Biochemist: The target is a DUF721 domain-containing protein from Rhodospirillales: MMIARWQVQARFGHKQAAIDLMRRWWREIAPQIGWRPEQVRILTGAVGERESAIDVEVEVADLAALGAAWARLAAAEGQDAWAAELEPHIVSGTPRWTVHRVL

The starting design is an 89-residue minibinder: SDEEIERLLERYRRLLARAQEPGLSKEEARAIFAQLGDVATELLRRLEGGDEYSYKMSFIKRMGHAEAVNMFSIMLLAIEELFARKRAQ

Folding the sequences together gives this model.
């Protein structure tokens, strides 16, 4: 079992808009690639992390499942439009993926 | 065949290394990422047997250079794990 984590930094004054878009992504796009509510978590900084940081953590069986999901995401309906809507609310260059193995 | 998968993996690694070279234009980087998407799609098709894999150019264009390198680097590890499993069967 692994946790794939996508982190962005929200621009000052834009955090709520970014959160709303993340929730919409979860409703409309995640199902297209087979990700269910119980495998996804949206987090923000409280202590030891910036409050501007927004993390999406998804549980995946292994790296292969993650790779397959990314390939499906590239073809998912609405993904490009969603990414364009998100762009003005996040700090450029901050989106990145990390993967952790669950012990 | 395993030899064909090895050749595709070698091409993937060379493309990924080129994507990290300094001095790339936006157009050169986009061409490299498009090719990485094509190679990843073919590798996943051969290793997973699915026909649903696709990388759209519009998707890659909205991804920043650093994020694209990050994603395709993780994707390489995913594909290598799939291949290792296939070879162990």
């Amino acid at each position: 079992m692994m946790i794939a984590r996508w982190q962005v930094q929200a621009r000052f004054g834009h955090k709520q808009a970014a959160i709303d878009l993340m929730r919409r992504w979860w409703r409309e796009i995640a199902p297209q690639i087979g990700w269910r509510p119980e495998q996804v978590r949206i987090l923000t900084g409280a202590v030891g992390e910036r409050e501007s940081a927004i993390d999406v953590e998804v549980e995946v069986a292994d790296l292969a499942a993650l790779g397959a999901a990314w390939a499906r995401l590239a073809a998912a309906e609405g993904q490009d439009a969603w990414a364009a809507e998100l762009e003005p609310h996040i700090v450029s260059g901050t989106p990145r993926w990390t993967v952790h193995r669950v012990l | 065949s395993d030899e064909e998968i090895e050749r595709l993996l070698e091409r993937y690694r060379r493309l990924l290394a080129r994507a990290q070279e300094p001095g790339l234009s936006k157009e050169e980087a986009r061409a490299i990422f498009a090719q990485l998407g094509d190679v990843a799609t073919e590798l996943l098709r051969r290793l997973e047997g699915g026909d649903e894999y696709s990388y759209k150019m519009s998707f890659i264009k909205r991804m920043g250079h650093a994020e694209a390198v990050n994603m395709f680097s993780i994707m390489l590890l995913a594909i290598e794990e799939l291949f290792a499993r296939k070879r162990a069967q």

Where do they meet?

Structural biologist: Mainly along the target's helical surface from L63 to E87, and at its strand residues W6, W97 and V99. The binder uses helices 3 and 4 and the loop before helix 3. Every structure and binding effect we discuss is computed, not measured.

Biochemist: Is the N70→L variant a stronger binder than the starting design?

Structural biologist: No, it is predicted to be far weaker. N70, on binder helix 4, rests against the target's W97 and hydrogen-bonds to its backbone. Leucine's side chain cannot make that bond, which may explain why the variant has no reliable docking arrangement.

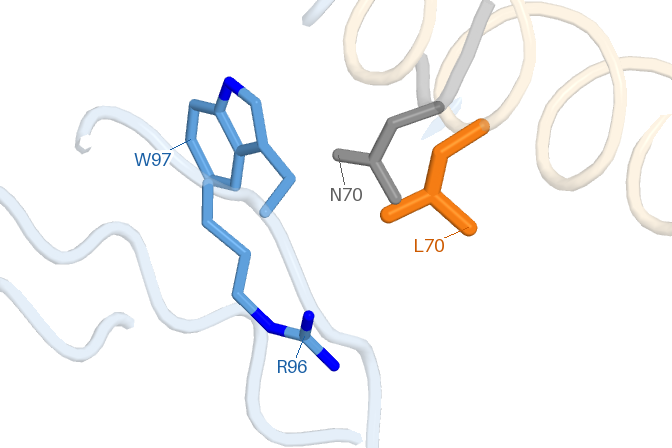
N70→L near target R96 and W97, with the old side chain gray, the new one orange and the target's residues blue. Dashes in these pictures mark polar contacts in a single prediction; the text follows the consensus of the predictions, so the two can differ.

Biochemist: Suppose we introduce E52→K and E67→D. What happens to binding?

Structural biologist: Predicted binding decreases. In the binder's loop, lysine gives up a salt bridge to the target's R72. On helix 4, the shorter aspartate loses glutamate's hydrogen bond to target W6 and only grazes P95. Either loss could be responsible.

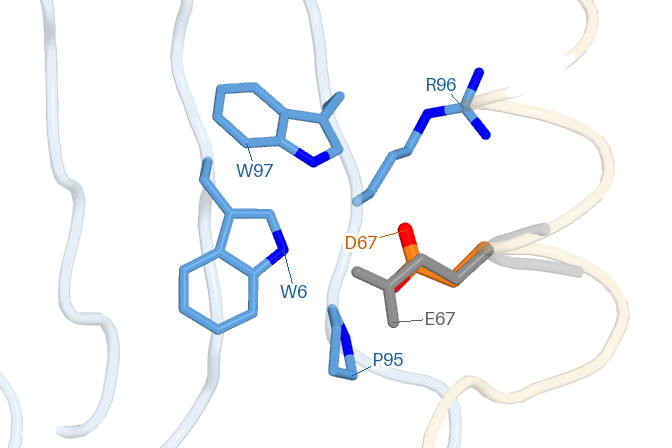
E67→D with target W6, P95, R96 and W97.

Biochemist: After E67→A and M75→G, does the binder attach better?

Structural biologist: No, less well in the model. Alanine cannot hydrogen-bond to the target's W6, and glycine removes methionine's packing against target G67 and W70. Glycine may also loosen helix 4, but the effects cannot be separated.

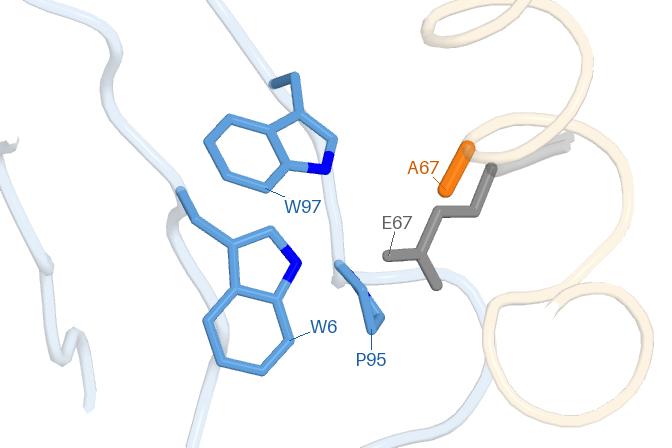
E67→A with target W6, P95 and W97.

Biochemist: Does the M75→Q variant bind more tightly?

Structural biologist: Yes, it is predicted to, and it becomes the working design. Glutamine leaves the target's W70 but still lies against G67, now hydrogen-bonding to its backbone. Glycine leaves its backbone accessible, which probably suits an amide. The binder's loop also gains contacts: Y53 with target R72, Y55 with W70, and a backbone hydrogen bond from S54 to A71.

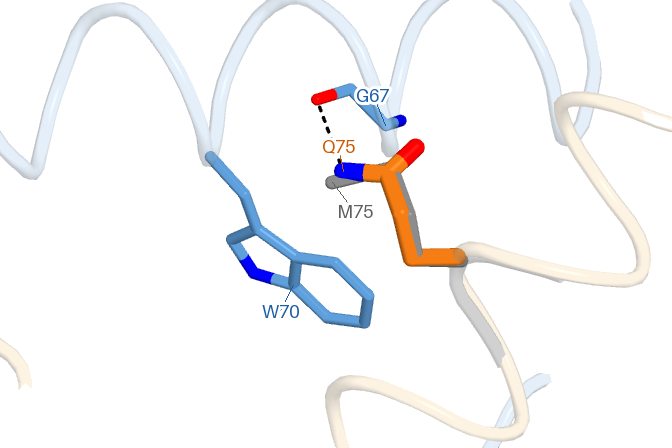
M75→Q with target G67 and W70.

Biochemist: Is the variant with L77→F and R85→K stronger than the working design?

Structural biologist: No, weaker by prediction. Both sit on helix 4. Phenylalanine, like leucine, hardly reaches the target's L63, and lysine keeps the salt bridge to target D62. The contacts leave this loss unexplained.

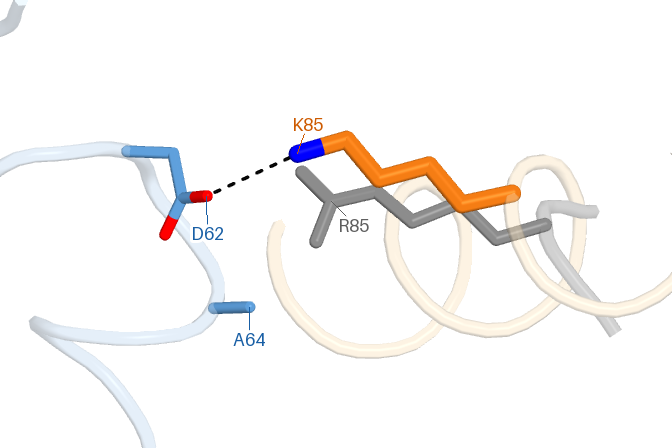
R85→K with target D62 and A64.

Biochemist: What does I74→F do to binding?

Structural biologist: Computed binding falls sharply. I74, on helix 4, nestles against the target's W70 and V99. Phenylalanine also reaches W97 and T98, but the binder's loop loses its backbone bond to A71 and its Y55 contact with W70. The larger ring may push the partners out of register.

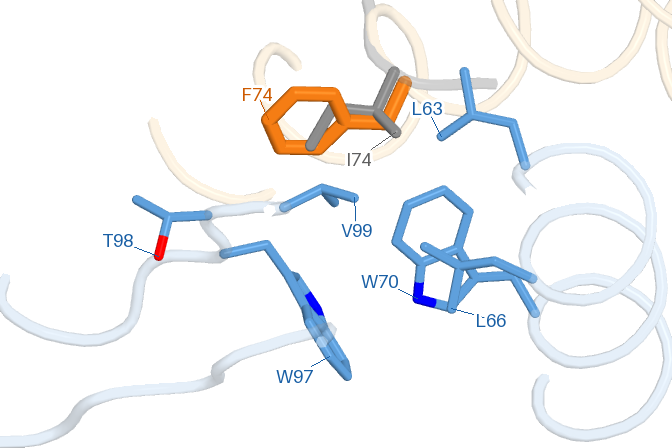
I74→F with target L63, L66, W70, W97, T98 and V99.

Biochemist: Does the binder attach better with F33→L and S54→A?

Structural biologist: Yes, the prediction improves, and both enter the working design. Binder position 33, on helix 2, has no lasting target contact with either residue. In the loop, alanine keeps the bond to target A71, which needs only backbone atoms. Nothing in these contacts accounts for the gain.

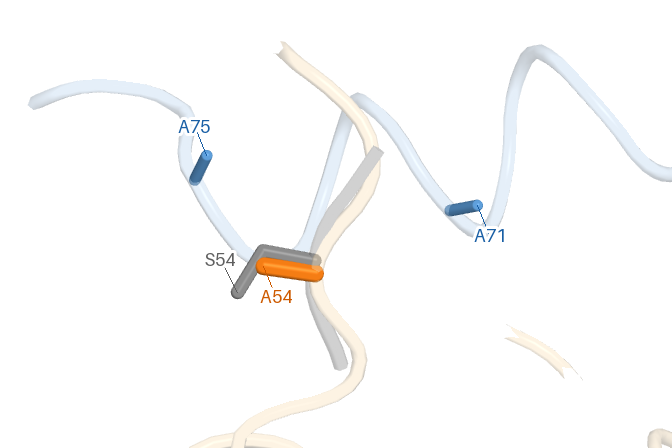
S54→A with target A71 and A75.

Biochemist: Does E81→K give tighter binding?

Structural biologist: No, predicted binding is weaker. E81, on helix 4, sits near the like-charged target D62, so a positive charge might seem helpful. Yet lysine lies against target L63 and forms no salt bridge. Removing an apparent repulsion is not enough here.

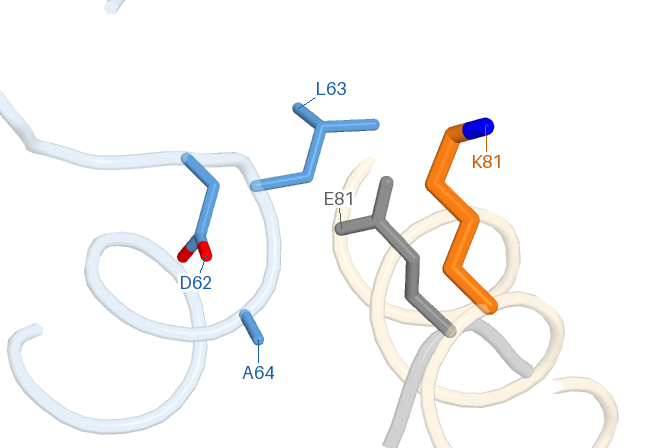
E81→K with target D62, L63 and A64.

Biochemist: Is the E67→Y variant a stronger binder?

Structural biologist: No, it is predicted to be equivalent, so glutamate stays. Tyrosine loses the bond to the target's W6 but stays on P95, and both touches and hydrogen-bonds to W97. Meanwhile binder K56 gains a salt bridge to target D80, while binder Y55 and F59 lose some packing. The exchanges may cancel.

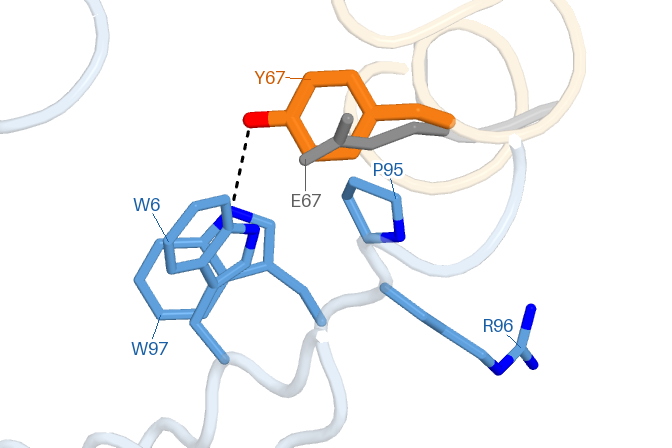
E67→Y with target W6, P95, R96 and W97.

Biochemist: What happens with Y53→W and A78→N?

Structural biologist: Modelled binding drops steeply. In the loop, tryptophan keeps the target's A68 and A71 but loses R72. On helix 4, asparagine stays on target L63 and adds a backbone bond to A64, while binder L82 loses its contact with A64. Both replacements add bulk, and either might disturb a close fit.

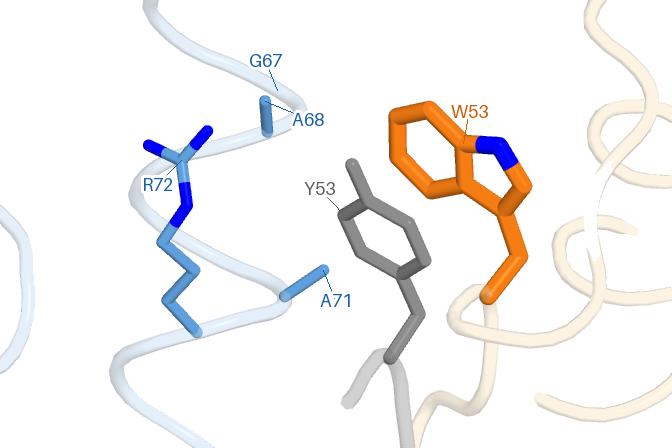
Y53→W with target G67, A68, A71 and R72.

Biochemist: After L44→R and R62→Q, is attachment better?

Structural biologist: No, it is expected to be poorer. On helix 2, leucine only skims the target, whereas arginine reaches G67, A68 and the backbone of A64. On helix 3, glutamine bonds to the backbone of target D80 but gives up arginine's salt bridge to E87 and contact with A84. That acidic patch may prefer a positive charge, though either replacement could be at fault.

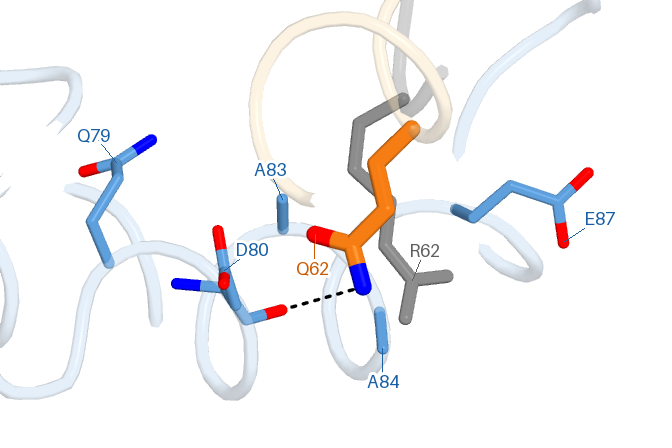
R62→Q with target Q79, D80, A83, A84 and E87.

Biochemist: Does the R85→Q variant bind more tightly?

Structural biologist: No, predicted binding is essentially unchanged, and arginine stays. A hydrogen bond replaces the salt bridge to the target's D62, suggesting that this end of helix 4 can manage with a neutral polar residue.

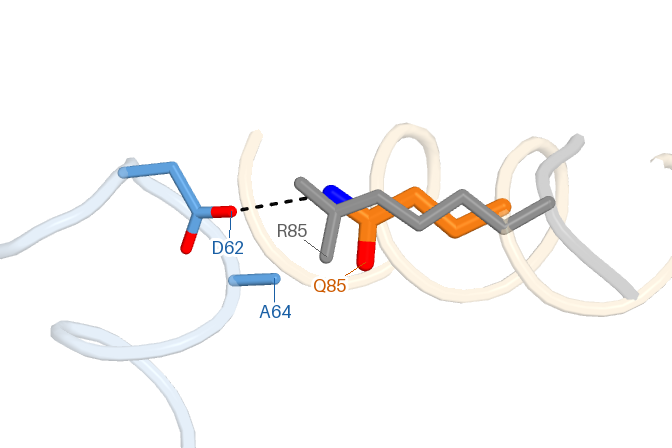
R85→Q with target D62 and A64.

Biochemist: Is the variant with A54→S and M57→E stronger?

Structural biologist: Yes, stronger in the prediction, and it becomes the working design. The restored serine keeps the backbone bond to target A71. Binder position 57, on helix 3, has no persistent target contact before or after. Since improvements accompany both directions of the swap at 54, the replacements at 33 and 57 may be acting indirectly, though neither is tested alone.

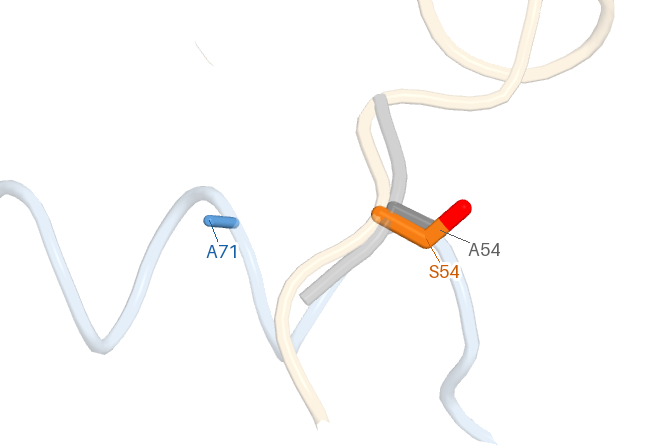
A54→S with target A71.

Biochemist: Suppose we introduce E52→D and Y55→L. How does binding respond?

Structural biologist: It decreases in the model. Both are in the loop. Aspartate preserves the salt bridge to the target's R72, but leucine touches only A71, where tyrosine also reaches W70. Binder S58 loses its hydrogen bond to target D80 too. The missing ring is a plausible cause, but not an isolated one.

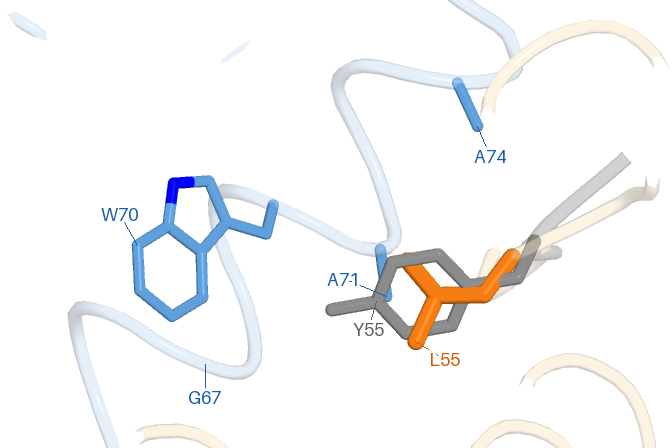
Y55→L with target G67, W70, A71 and A74.

Biochemist: With Y55→Q and E81→A, does the binder attach better?

Structural biologist: No, far less well by prediction. Glutamine abandons the target's W70 and A71, barely brushing A74, and the loop's backbone bond to A71 disappears. Alanine at 81 gives up only a faint contact with target L63. That points toward the tyrosine again, without proving it.

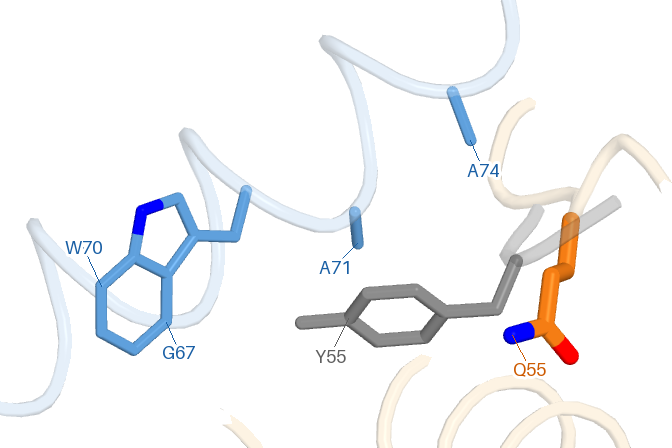
Y55→Q with target G67, W70, A71 and A74.

Biochemist: Do E67→L and L77→I tighten binding?

Structural biologist: No, computed binding is weaker. Leucine lies against the target's P95 and R96 but cannot hydrogen-bond to W6, while isoleucine gains packing on target L63. Of the residues tried at binder position 67, only tyrosine holds level with glutamate, and only it makes a substitute hydrogen bond. That bond may matter, though the other variants all carry a second replacement.

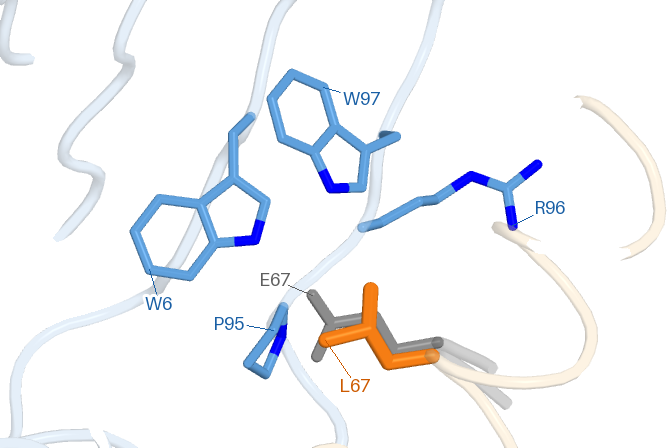
E67→L with target W6, P95, R96 and W97.

Biochemist: Is the variant with S54→I and K56→W a stronger binder?

Structural biologist: No, it is predicted to be much weaker. Both new loop side chains press on the target's A71. The backbone bond there is lost, and binder Y53 leaves target A68 and A71. Crowding probably displaces the loop, despite new salt bridges from helix 3 to target D80.

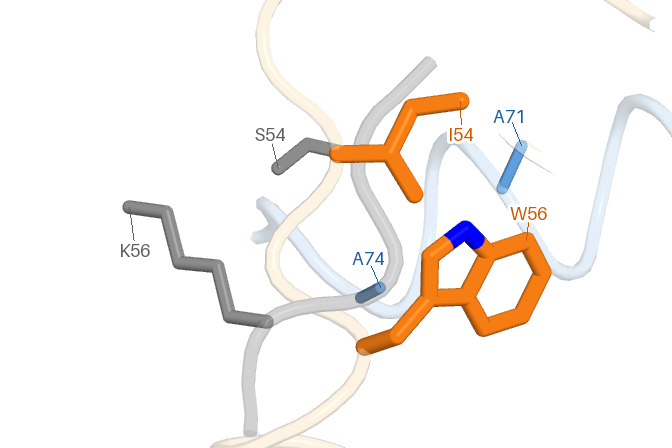
K56→W and S54→I with target A71 and A74.

Biochemist: Which design is best overall?

Structural biologist: The one carrying F33→L, M57→E and M75→Q, with serine back at 54. It is predicted to bind far better than the start, with a confidently modelled interface: SDEEIERLLERYRRLLARAQEPGLSKEEARAILAQLGDVATELLRRLEGGDEYSYKESFIKRMGHAEAVNMFSIQLLAIEELFARKRAQ

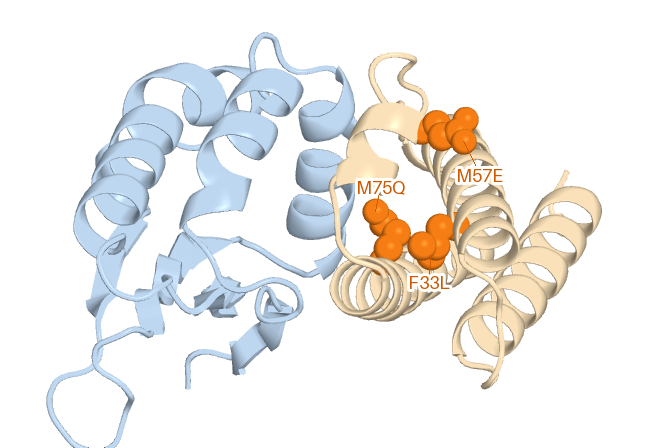
The final complex, with the target pale blue, the binder pale orange and side chains that differ from the start as orange spheres.

Biochemist: What does this target want from a binder?

Structural biologist: On helix 4, the predictions favor amides at binder positions 70 and 75, bonding to the backbone at target W97 and G67. Between them, isoleucine at 74 fits against target W70, W97 and V99. Position 67 seems to need a hydrogen-bonding side chain with enough reach, and 85 accepts arginine or glutamine beside target D62.

In the loop, they favor tyrosines at 53 and 55, a small residue at 54 that lets the backbone meet target A71, and an acid at 52 facing target R72. On helix 3, the best design keeps F59 against the target's helix and R62 by its acidic patch. These preferences are less certain, since they rest on paired replacements or on contacts alone.

The predictions argue against leucine at 70, an aromatic ring at 74, lysine at 81 and, more tentatively, added bulk at 78 or in the loop. Extra contacts offer little when they displace the backbone hydrogen bonds and close packing already in place.